The chemical problem at this site is that it mixes greasy side chains, charged ones and exposed backbone, so a binder has to cover nonpolar surface without stranding polar groups. The target is a DUF192 domain-containing protein from Pseudomonadota, possibly one domain of it, and the binder is a 91-residue minibinder. All structures and binding outcomes here are computed, not measured.

Target sequence: MNHSDFKIGCEFTTLVGRWRCTDIGTRTIVAIRIDLVETRTIVDGHPVRRYLTQDEAELEGWFNGPPYVLAKVVFDEDGILECEPVRSGD

Starting binder: MIRRIVREMLRFLRKKMSLETAREIAEDFSGGDSKVYGNYALAVFVGEDPKSGETVYRISLMDLETFRSINYQAFTLKNLAAAFEDLIREV

Modelled complex:
Amino acid sequence: MNHSDFKIGCEFTTLVGRWRCTDIGTRTIVAIRIDLVETRTIVDGHPVRRYLTQDEAELEGWFNGPPYVLAKVVFDEDGILECEPVRSGD
Amino acid sequence: MIRRIVREMLRFLRKKMSLETAREIAEDFSGGDSKVYGNYALAVFVGEDPKSGETVYRISLMDLETFRSINYQAFTLKNLAAAFEDLIREV
Repeated sequence: MNHSDFKIGCEFTTLVGRWRCTDIGTRTIVAIRIDLVETRTIVDGHPVRRYLTQDEAELEGWFNGPPYVLAKVVFDEDGILECEPVRSGD
Repeated sequence: MIRRIVREMLRFLRKKMSLETAREIAEDFSGGDSKVYGNYALAVFVGEDPKSGETVYRISLMDLETFRSINYQAFTLKNLAAAFEDLIREV
């Protein structure tokens, strides 16, 4: 993809997974990872693990922001070249 | 530098967790942006759980080499402190 292809809220992929664009800089973009989300809810001091689908994580507010819940990643010019649109052709 | 920043975070988290320490960490991150410590990005969130409307605390730690993350949620400061203790064991 090229920098001009990104819109806030657009979804894209890299070799590691699926992402949602959260911000667009002059030569960069910012994104959060939205595929399989490992969560741990602390219940009485103990972690209880869940692996959420994208749809489950959306409903639970894990993709909410700003302020964002998930850690954000900056893609520079080289990182942007490695991005691919979701389902090119459909 | 990066090693000092990571050491400072670990020292802060390895203190005996208290409700006040957990509150202070959450306030330090309330601006919503991730902070980078070495090869990790850390986000701490305080807000409302969309399902219950209750206050929820969330921690997101991402390994910037693999882009894998561990994400916590807690509904009390005591459980937030326990989340930070569990996070220390993962790092």

Each round modifies the running best, initially the starting binder, and substitutions carry forward only if predicted binding improves.

## Round 1: position 79

With N to D at position 79, predicted binding strength seems level with the running best. Both side chains, in the binder's third helix, rest against target I42 and hydrogen-bond to the backbone of target G45. Aspartate adds a bond to the target's D44 backbone, to no evident benefit.

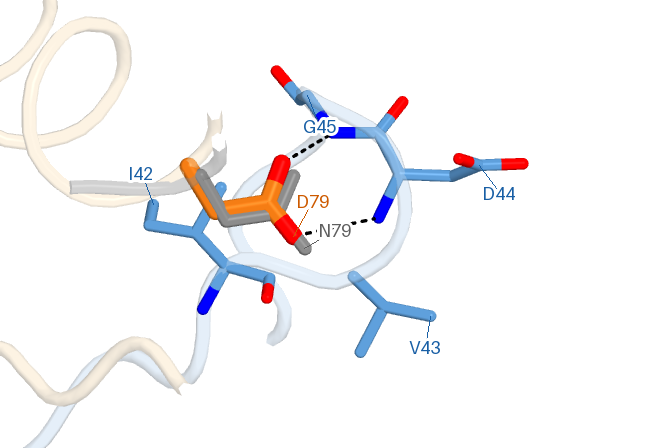
N to D at position 79 beside target I42, D44 and G45, with the old side chain gray, the new one orange and target residues blue. Here and below, any dashes link polar atoms that lie close in one sampled model; some don't hold up in repeat predictions, and the text doesn't count them.

## Round 2: position 41

The binder bearing A to S at position 41 is predicted to engage the target more tightly than the running best does. Alanine, on the second strand, only grazes target A71, whereas serine hydrogen-bonds to the backbone of target K72. Binder S60 and L64 also gain contact with target A71 and V73, respectively. A small hydroxyl probably suits this spot because it satisfies backbone without crowding it. S41 carries forward.

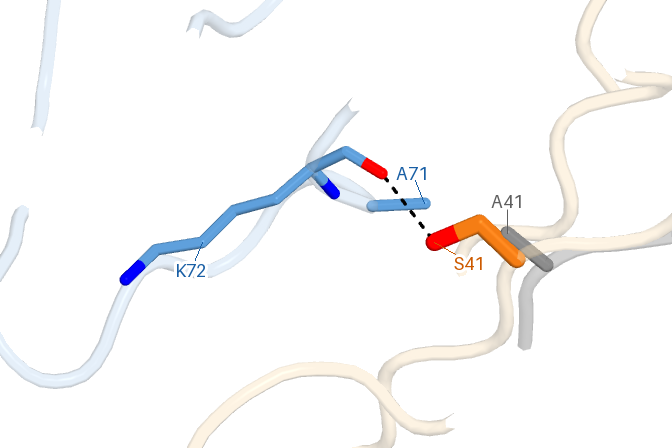
A to S at position 41, with target A71 and K72.

## Round 3: positions 45 and 51

The variant with F to Y at position 45 and K to L at position 51 is predicted to preserve affinity. Either ring on the second strand lies against target V69. In the following loop, leucine trades lysine's salt bridge with target E60 for simple packing, suggesting that this charge pair is dispensable.

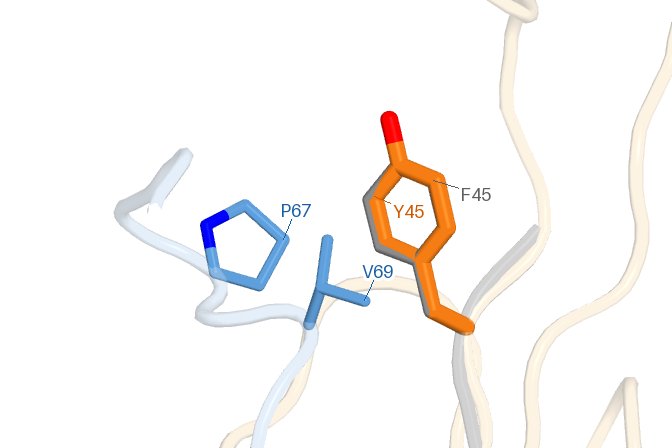
F to Y at position 45, with target P67 and V69.

## Round 4: positions 79 and 90

With N to H at position 79 and E to Q at position 90, modelled binding parallels the running best. Histidine keeps asparagine's contacts with target I42 and G45. Further along the helix, glutamine replaces a salt bridge to target R40 with a neutral hydrogen bond. Binder Y72 and A82 lose some contacts, apparently tolerably.

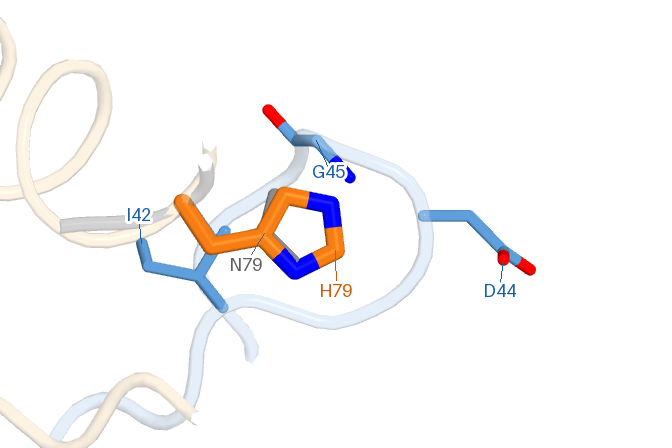
N to H at position 79, with target I42, D44 and G45.

## Round 5: position 3

For R to K at position 3, computed binding strength seems level with the running best. This first-helix position makes no lasting target contact with either side chain, and the charge is unchanged.

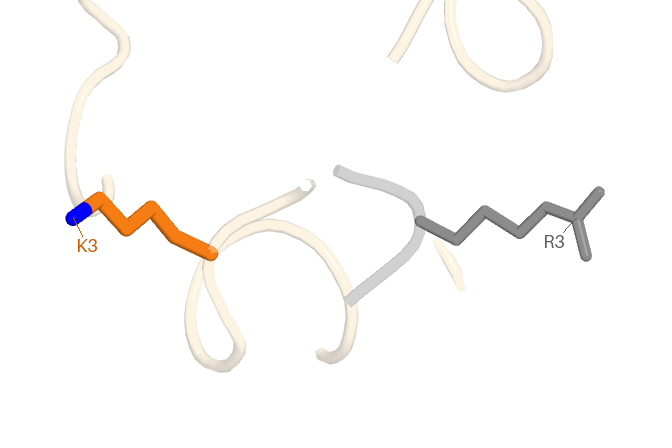
R to K at position 3, with the old binder laid onto the new pose and no target residue close enough to draw.

## Round 6: positions 43 and 79

The binder bearing A to F at position 43 and N to R at position 79 is predicted to engage the target far less tightly than the running best does. On the second strand, alanine skims target Y68 through A71, while phenylalanine presses on V69. Arginine loses the bond to target G45 and hardly reaches I42.

Despite new contacts elsewhere, target K72 loses its salt bridge to binder D33 and its backbone bonds to binder S34 and S41. The ring may wedge that region apart, but either substitution could be responsible.

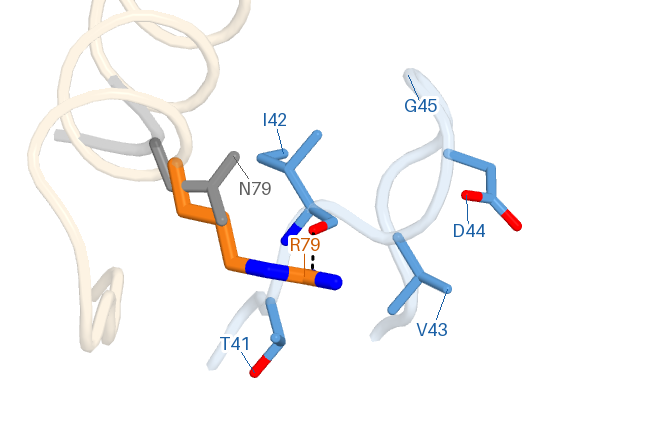
N to R at position 79, with target T41 through G45.

## Round 7: positions 12 and 28

The variant with F to L at position 12 and D to L at position 28 is predicted to enhance affinity. These positions, in the first and second helices, have no persistent target contact before or after. Binder N71 gains packing on target L70, and binder Y72 loses its hydrogen bond to target R40.

The contacts do not explain the gain. Leucine favors helices and might steady the fold, though neither substitution can be credited alone. Both join S41 in the running best.

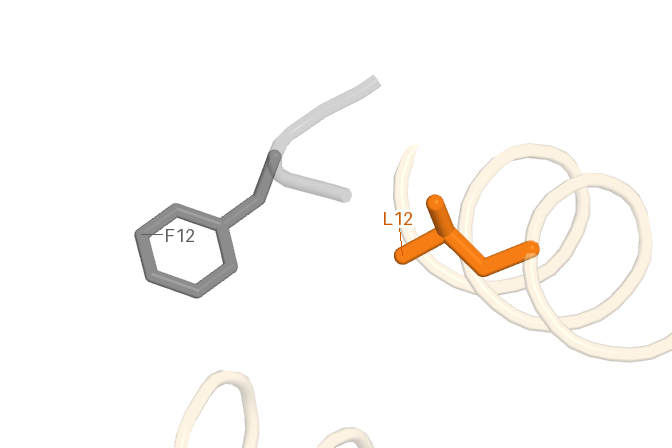
F to L at position 12, with the old binder laid onto the new pose and no target residue close enough to draw.

## Round 8: positions 33 and 60

With D to T at position 33 and S to W at position 60, predicted binding underperforms the running best by a wide margin. The loop aspartate, though near negatively charged target D23, forms a salt bridge with target K72 and bonds to the Y68 backbone. Threonine holds neither contact.

On the third strand, tryptophan bonds to target V69's backbone where serine bonds to A71's. Binder S34 and S41 also let go of target K72. Lost charge, added bulk or both could be disrupting this cluster.

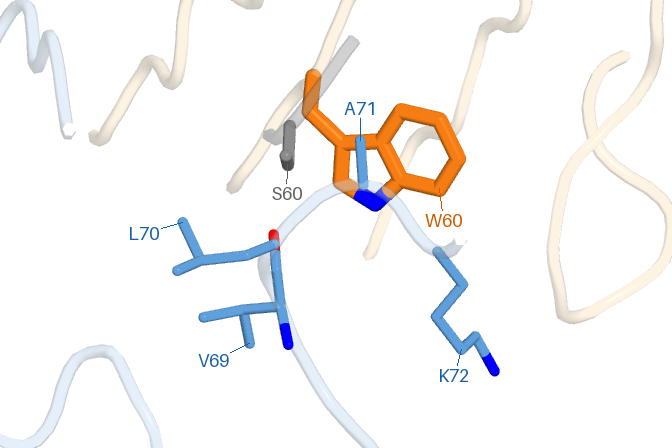
S to W at position 60, with target V69 through K72.

## Round 9: position 68

For R to K at position 68, predicted binding strength seems level with the running best. Both positive side chains on the fourth strand merely brush target R33, so little is at stake.

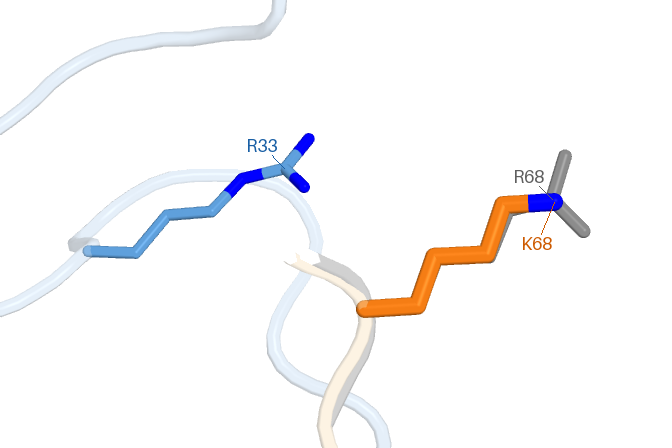
R to K at position 68, with target R33.

## Round 10: positions 3 and 29

The binder bearing R to K at position 3 and F to Y at position 29 is modelled to engage the target about as tightly as the running best does. Both are conservative helix substitutions, without sustained target contact before or after.

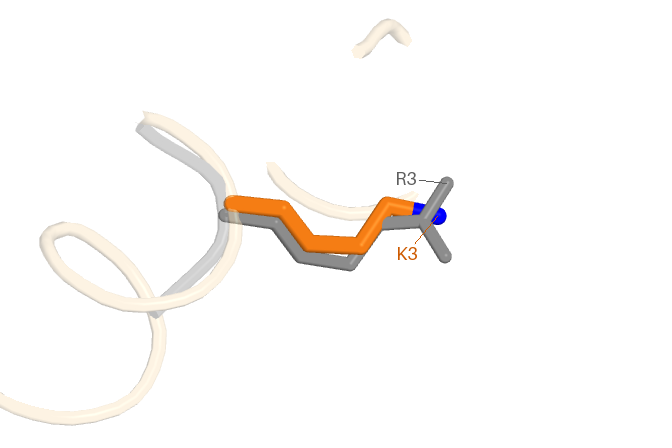
R to K at position 3, with no target residue close enough to draw.

## Round 11: position 82

The variant with A to V at position 82 is predicted to preserve affinity. Alanine in the third helix touches target G45, and valine reaches I42 as well. The extra nonpolar contact fits but seems to add little.

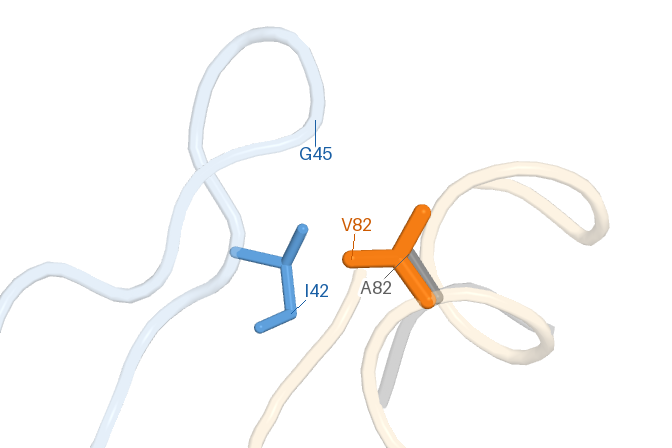
A to V at position 82, with target I42 and G45.

## Round 12: position 83

With A to I at position 83, computed binding parallels the running best. Both side chains sit against target I42, but with isoleucine, binder A82, D86 and E90 lose packing contacts. Any benefit from bulk may be offset along the third helix.

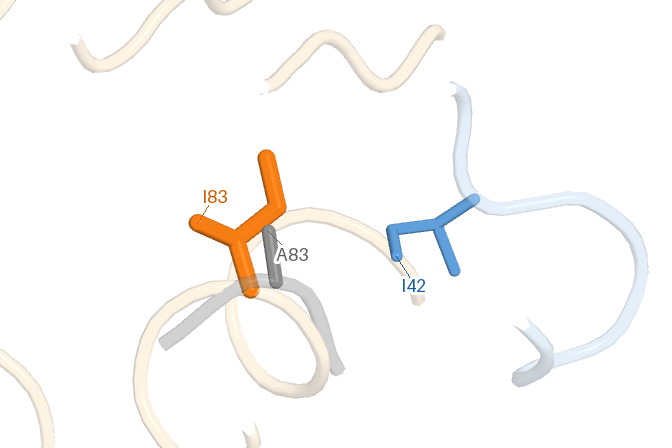
A to I at position 83, with target I42.

## Round 13: positions 67 and 71

For F to Q at position 67 and N to F at position 71, predicted binding strength seems far lower than for the running best. Both lie on the fourth strand. F67 covers a hydrophobic patch of target V16, W19 and V73, and polar glutamine gives up V73.

Binder N71 pairs backbone to backbone with target E38 and R40, and its side chain also bonds to E38's backbone. Phenylalanine adds packing on target V37 but loses both E38 bonds, while binder S34 and S41 release target K72. Either substitution plausibly contributes.

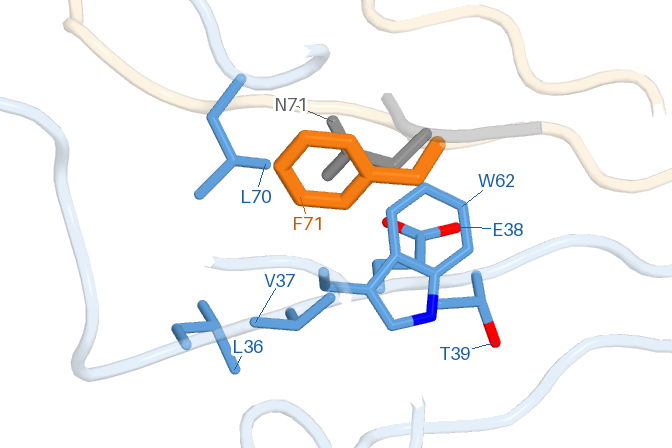
N to F at position 71, with target V37, E38, T39, W62 and L70.

## Round 14: positions 68 and 71

The binder bearing R to Y at position 68 and N to E at position 71 is predicted to engage the target far less tightly than the running best does. Tyrosine goes beyond arginine's glancing contact, touching target L36 and hydrogen-bonding to E38.

Glutamate keeps asparagine's packing on target T39, W62 and L70 but loses both bonds to E38's backbone, and binder S41 again releases target K72. A carboxylate cannot donate a hydrogen bond as an amide does, which may matter, although the tyrosine could share the blame.

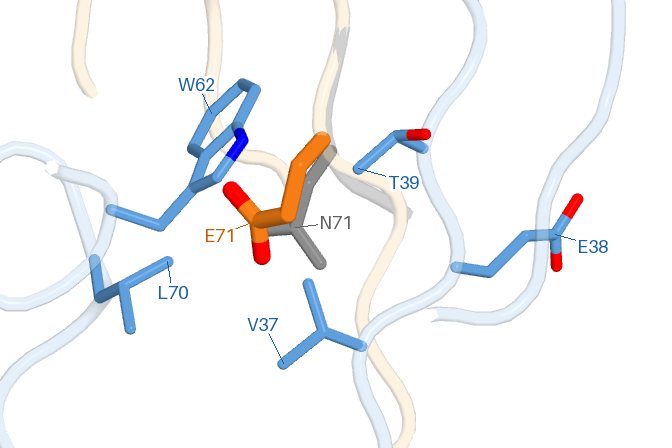
N to E at position 71, with target E38, T39, W62 and L70.

## Round 15: position 73

The variant with Q to E at position 73 is predicted to preserve affinity. Glutamate retains this fourth-strand residue's backbone pairing with target R40 and I42, its bond to T41 and its packing on W62. It gains a salt bridge to target R50 but sits near negatively charged E60, and the two effects may cancel.

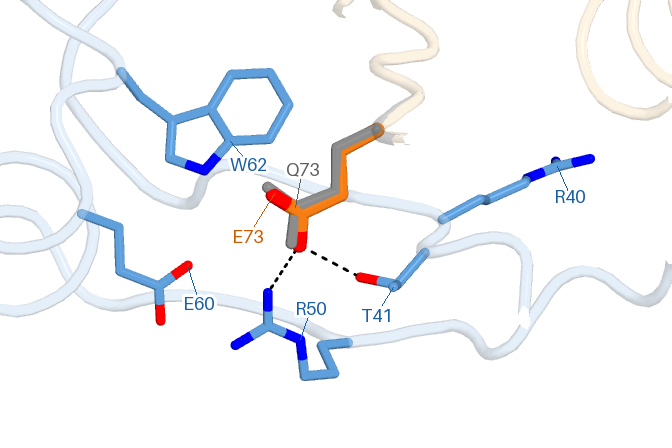
Q to E at position 73, with target R40, T41, R50, E60 and W62.

## Round 16: positions 69 and 72

With S to K at position 69 and Y to E at position 72, predicted binding badly underperforms the running best. On the fourth strand, serine scarcely meets target E38, while tyrosine lies against target R40 and I42. The variant cannot be placed reliably on the target, so its contacts are unknown. Losing the ring's packing is one possible cause.

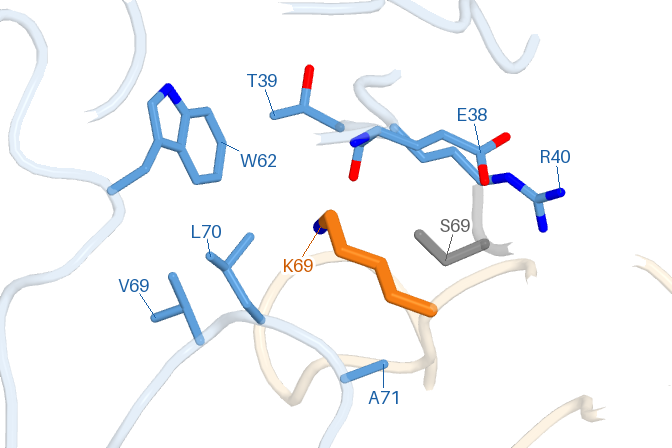
S to K at position 69, with target residues including E38, T39 and R40.

## Round 17: position 75

For F to Y at position 75, modelled binding strength seems level with the running best. Either ring in this loop only skims target T41, and the hydroxyl finds no target partner.

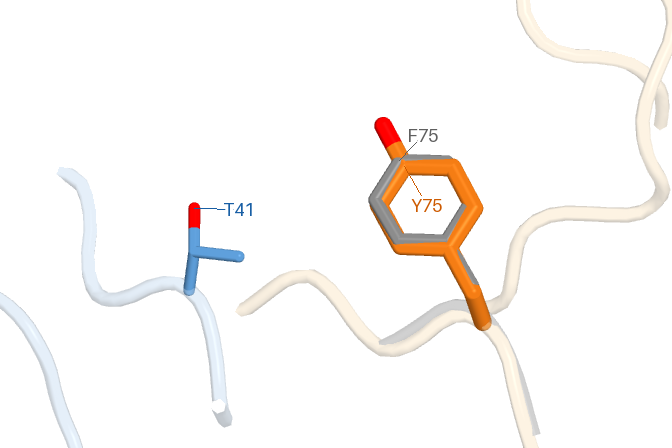
F to Y at position 75, with target T41.

## Round 18: positions 58 and 71

The binder bearing R to I at position 58 and N to W at position 71 is predicted to engage the target far less tightly than the running best does. From the third strand, R58 bonds to the backbone of target E60 and G61 and lies against W62 and V69. Isoleucine's side chain cannot make those bonds, and tryptophan is much bulkier than asparagine. No trustworthy bound arrangement emerges, leaving the cause uncertain.

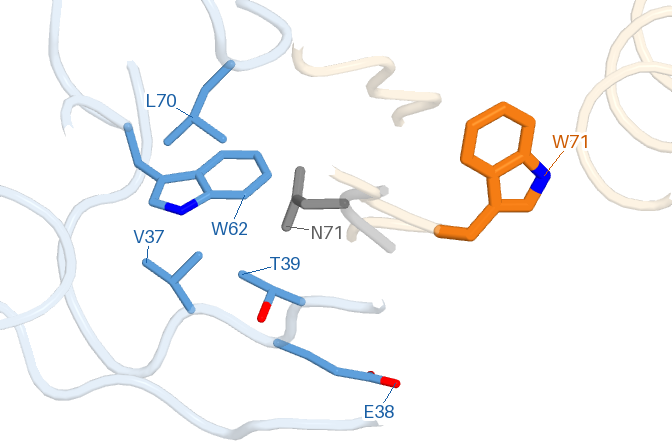
N to W at position 71, with the variant laid onto the earlier design's pose beside target E38, T39, W62 and L70.

## Round 19: positions 71 and 86

The variant with N to R at position 71 and D to E at position 86 is predicted to lower affinity. Arginine keeps a side-chain bond to target E38's backbone and adds packing on V37, but loses the backbone pairing with E38. In the third helix, glutamate still touches target P47 but drops aspartate's salt bridge to R40. Binder I70 and E90 also stop packing on R40. Both substitutions remain suspects.

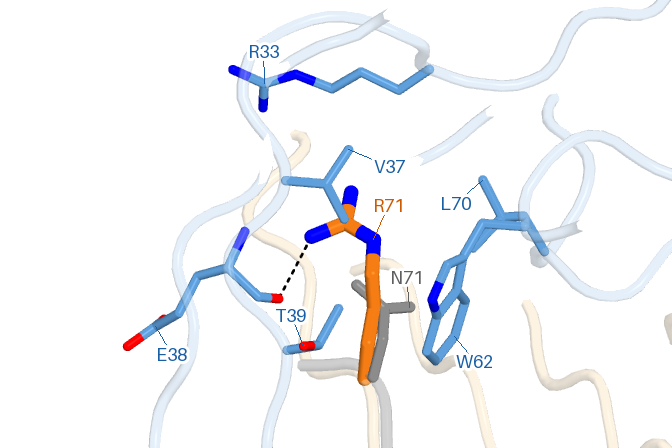
N to R at position 71, with target V37, E38, T39, W62 and L70.

## The resulting design

The overall best comes from round 7 and carries A to S at position 41, F to L at position 12 and D to L at position 28. Its predicted binding is far better than the starting binder's, and its interface is modelled with confidence.

Final binder: MIRRIVREMLRLLRKKMSLETAREIAELFSGGDSKVYGNYSLAVFVGEDPKSGETVYRISLMDLETFRSINYQAFTLKNLAAAFEDLIREV

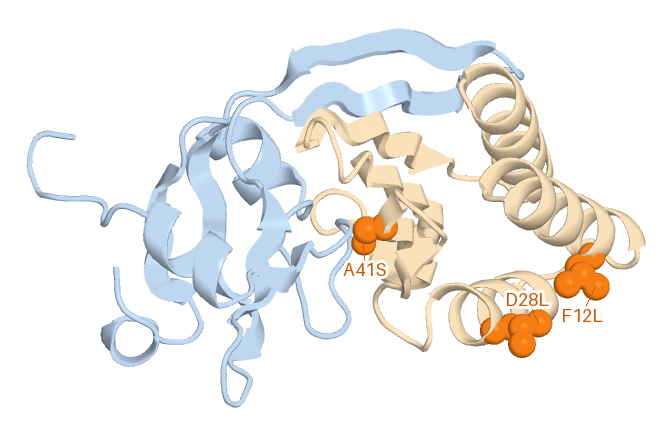
The whole final complex, with the target pale blue, the binder pale orange and side chains that differ from the start as orange spheres.

## What this target wants

The predictions favor a binder that satisfies exposed backbone in two places. Along target E38 to I42, binder N71 and Q73 provide strand pairing. Position 73 accepts glutamate, but asparagine looks safest at 71: every replacement there fares worse, though always alongside another substitution.

At target A71 and K72, the predictions favor small polar side chains, namely binder S34, S41 and S60, with D33 pairing against the lysine. Serine at 41 is the only individually demonstrated predicted gain, and its bond disappears in several of the poorest variants.

Around these anchors, the models support keeping binder F67 on the V16, W19 and V73 patch, R58 on the backbone of target E60 and G61, and Y72 and D86 against target R40, although none is tested alone. Away from the interface, they favor the L12 and L28 pair.

Binder positions 45, 51, 82, 83 and 90 tolerate the changes tried without predicted gain, as does 79 with aspartate or histidine. The main things to avoid appear to be large rings at 43, 60 or 71 and substitutions that trade backbone hydrogen bonds for extra packing.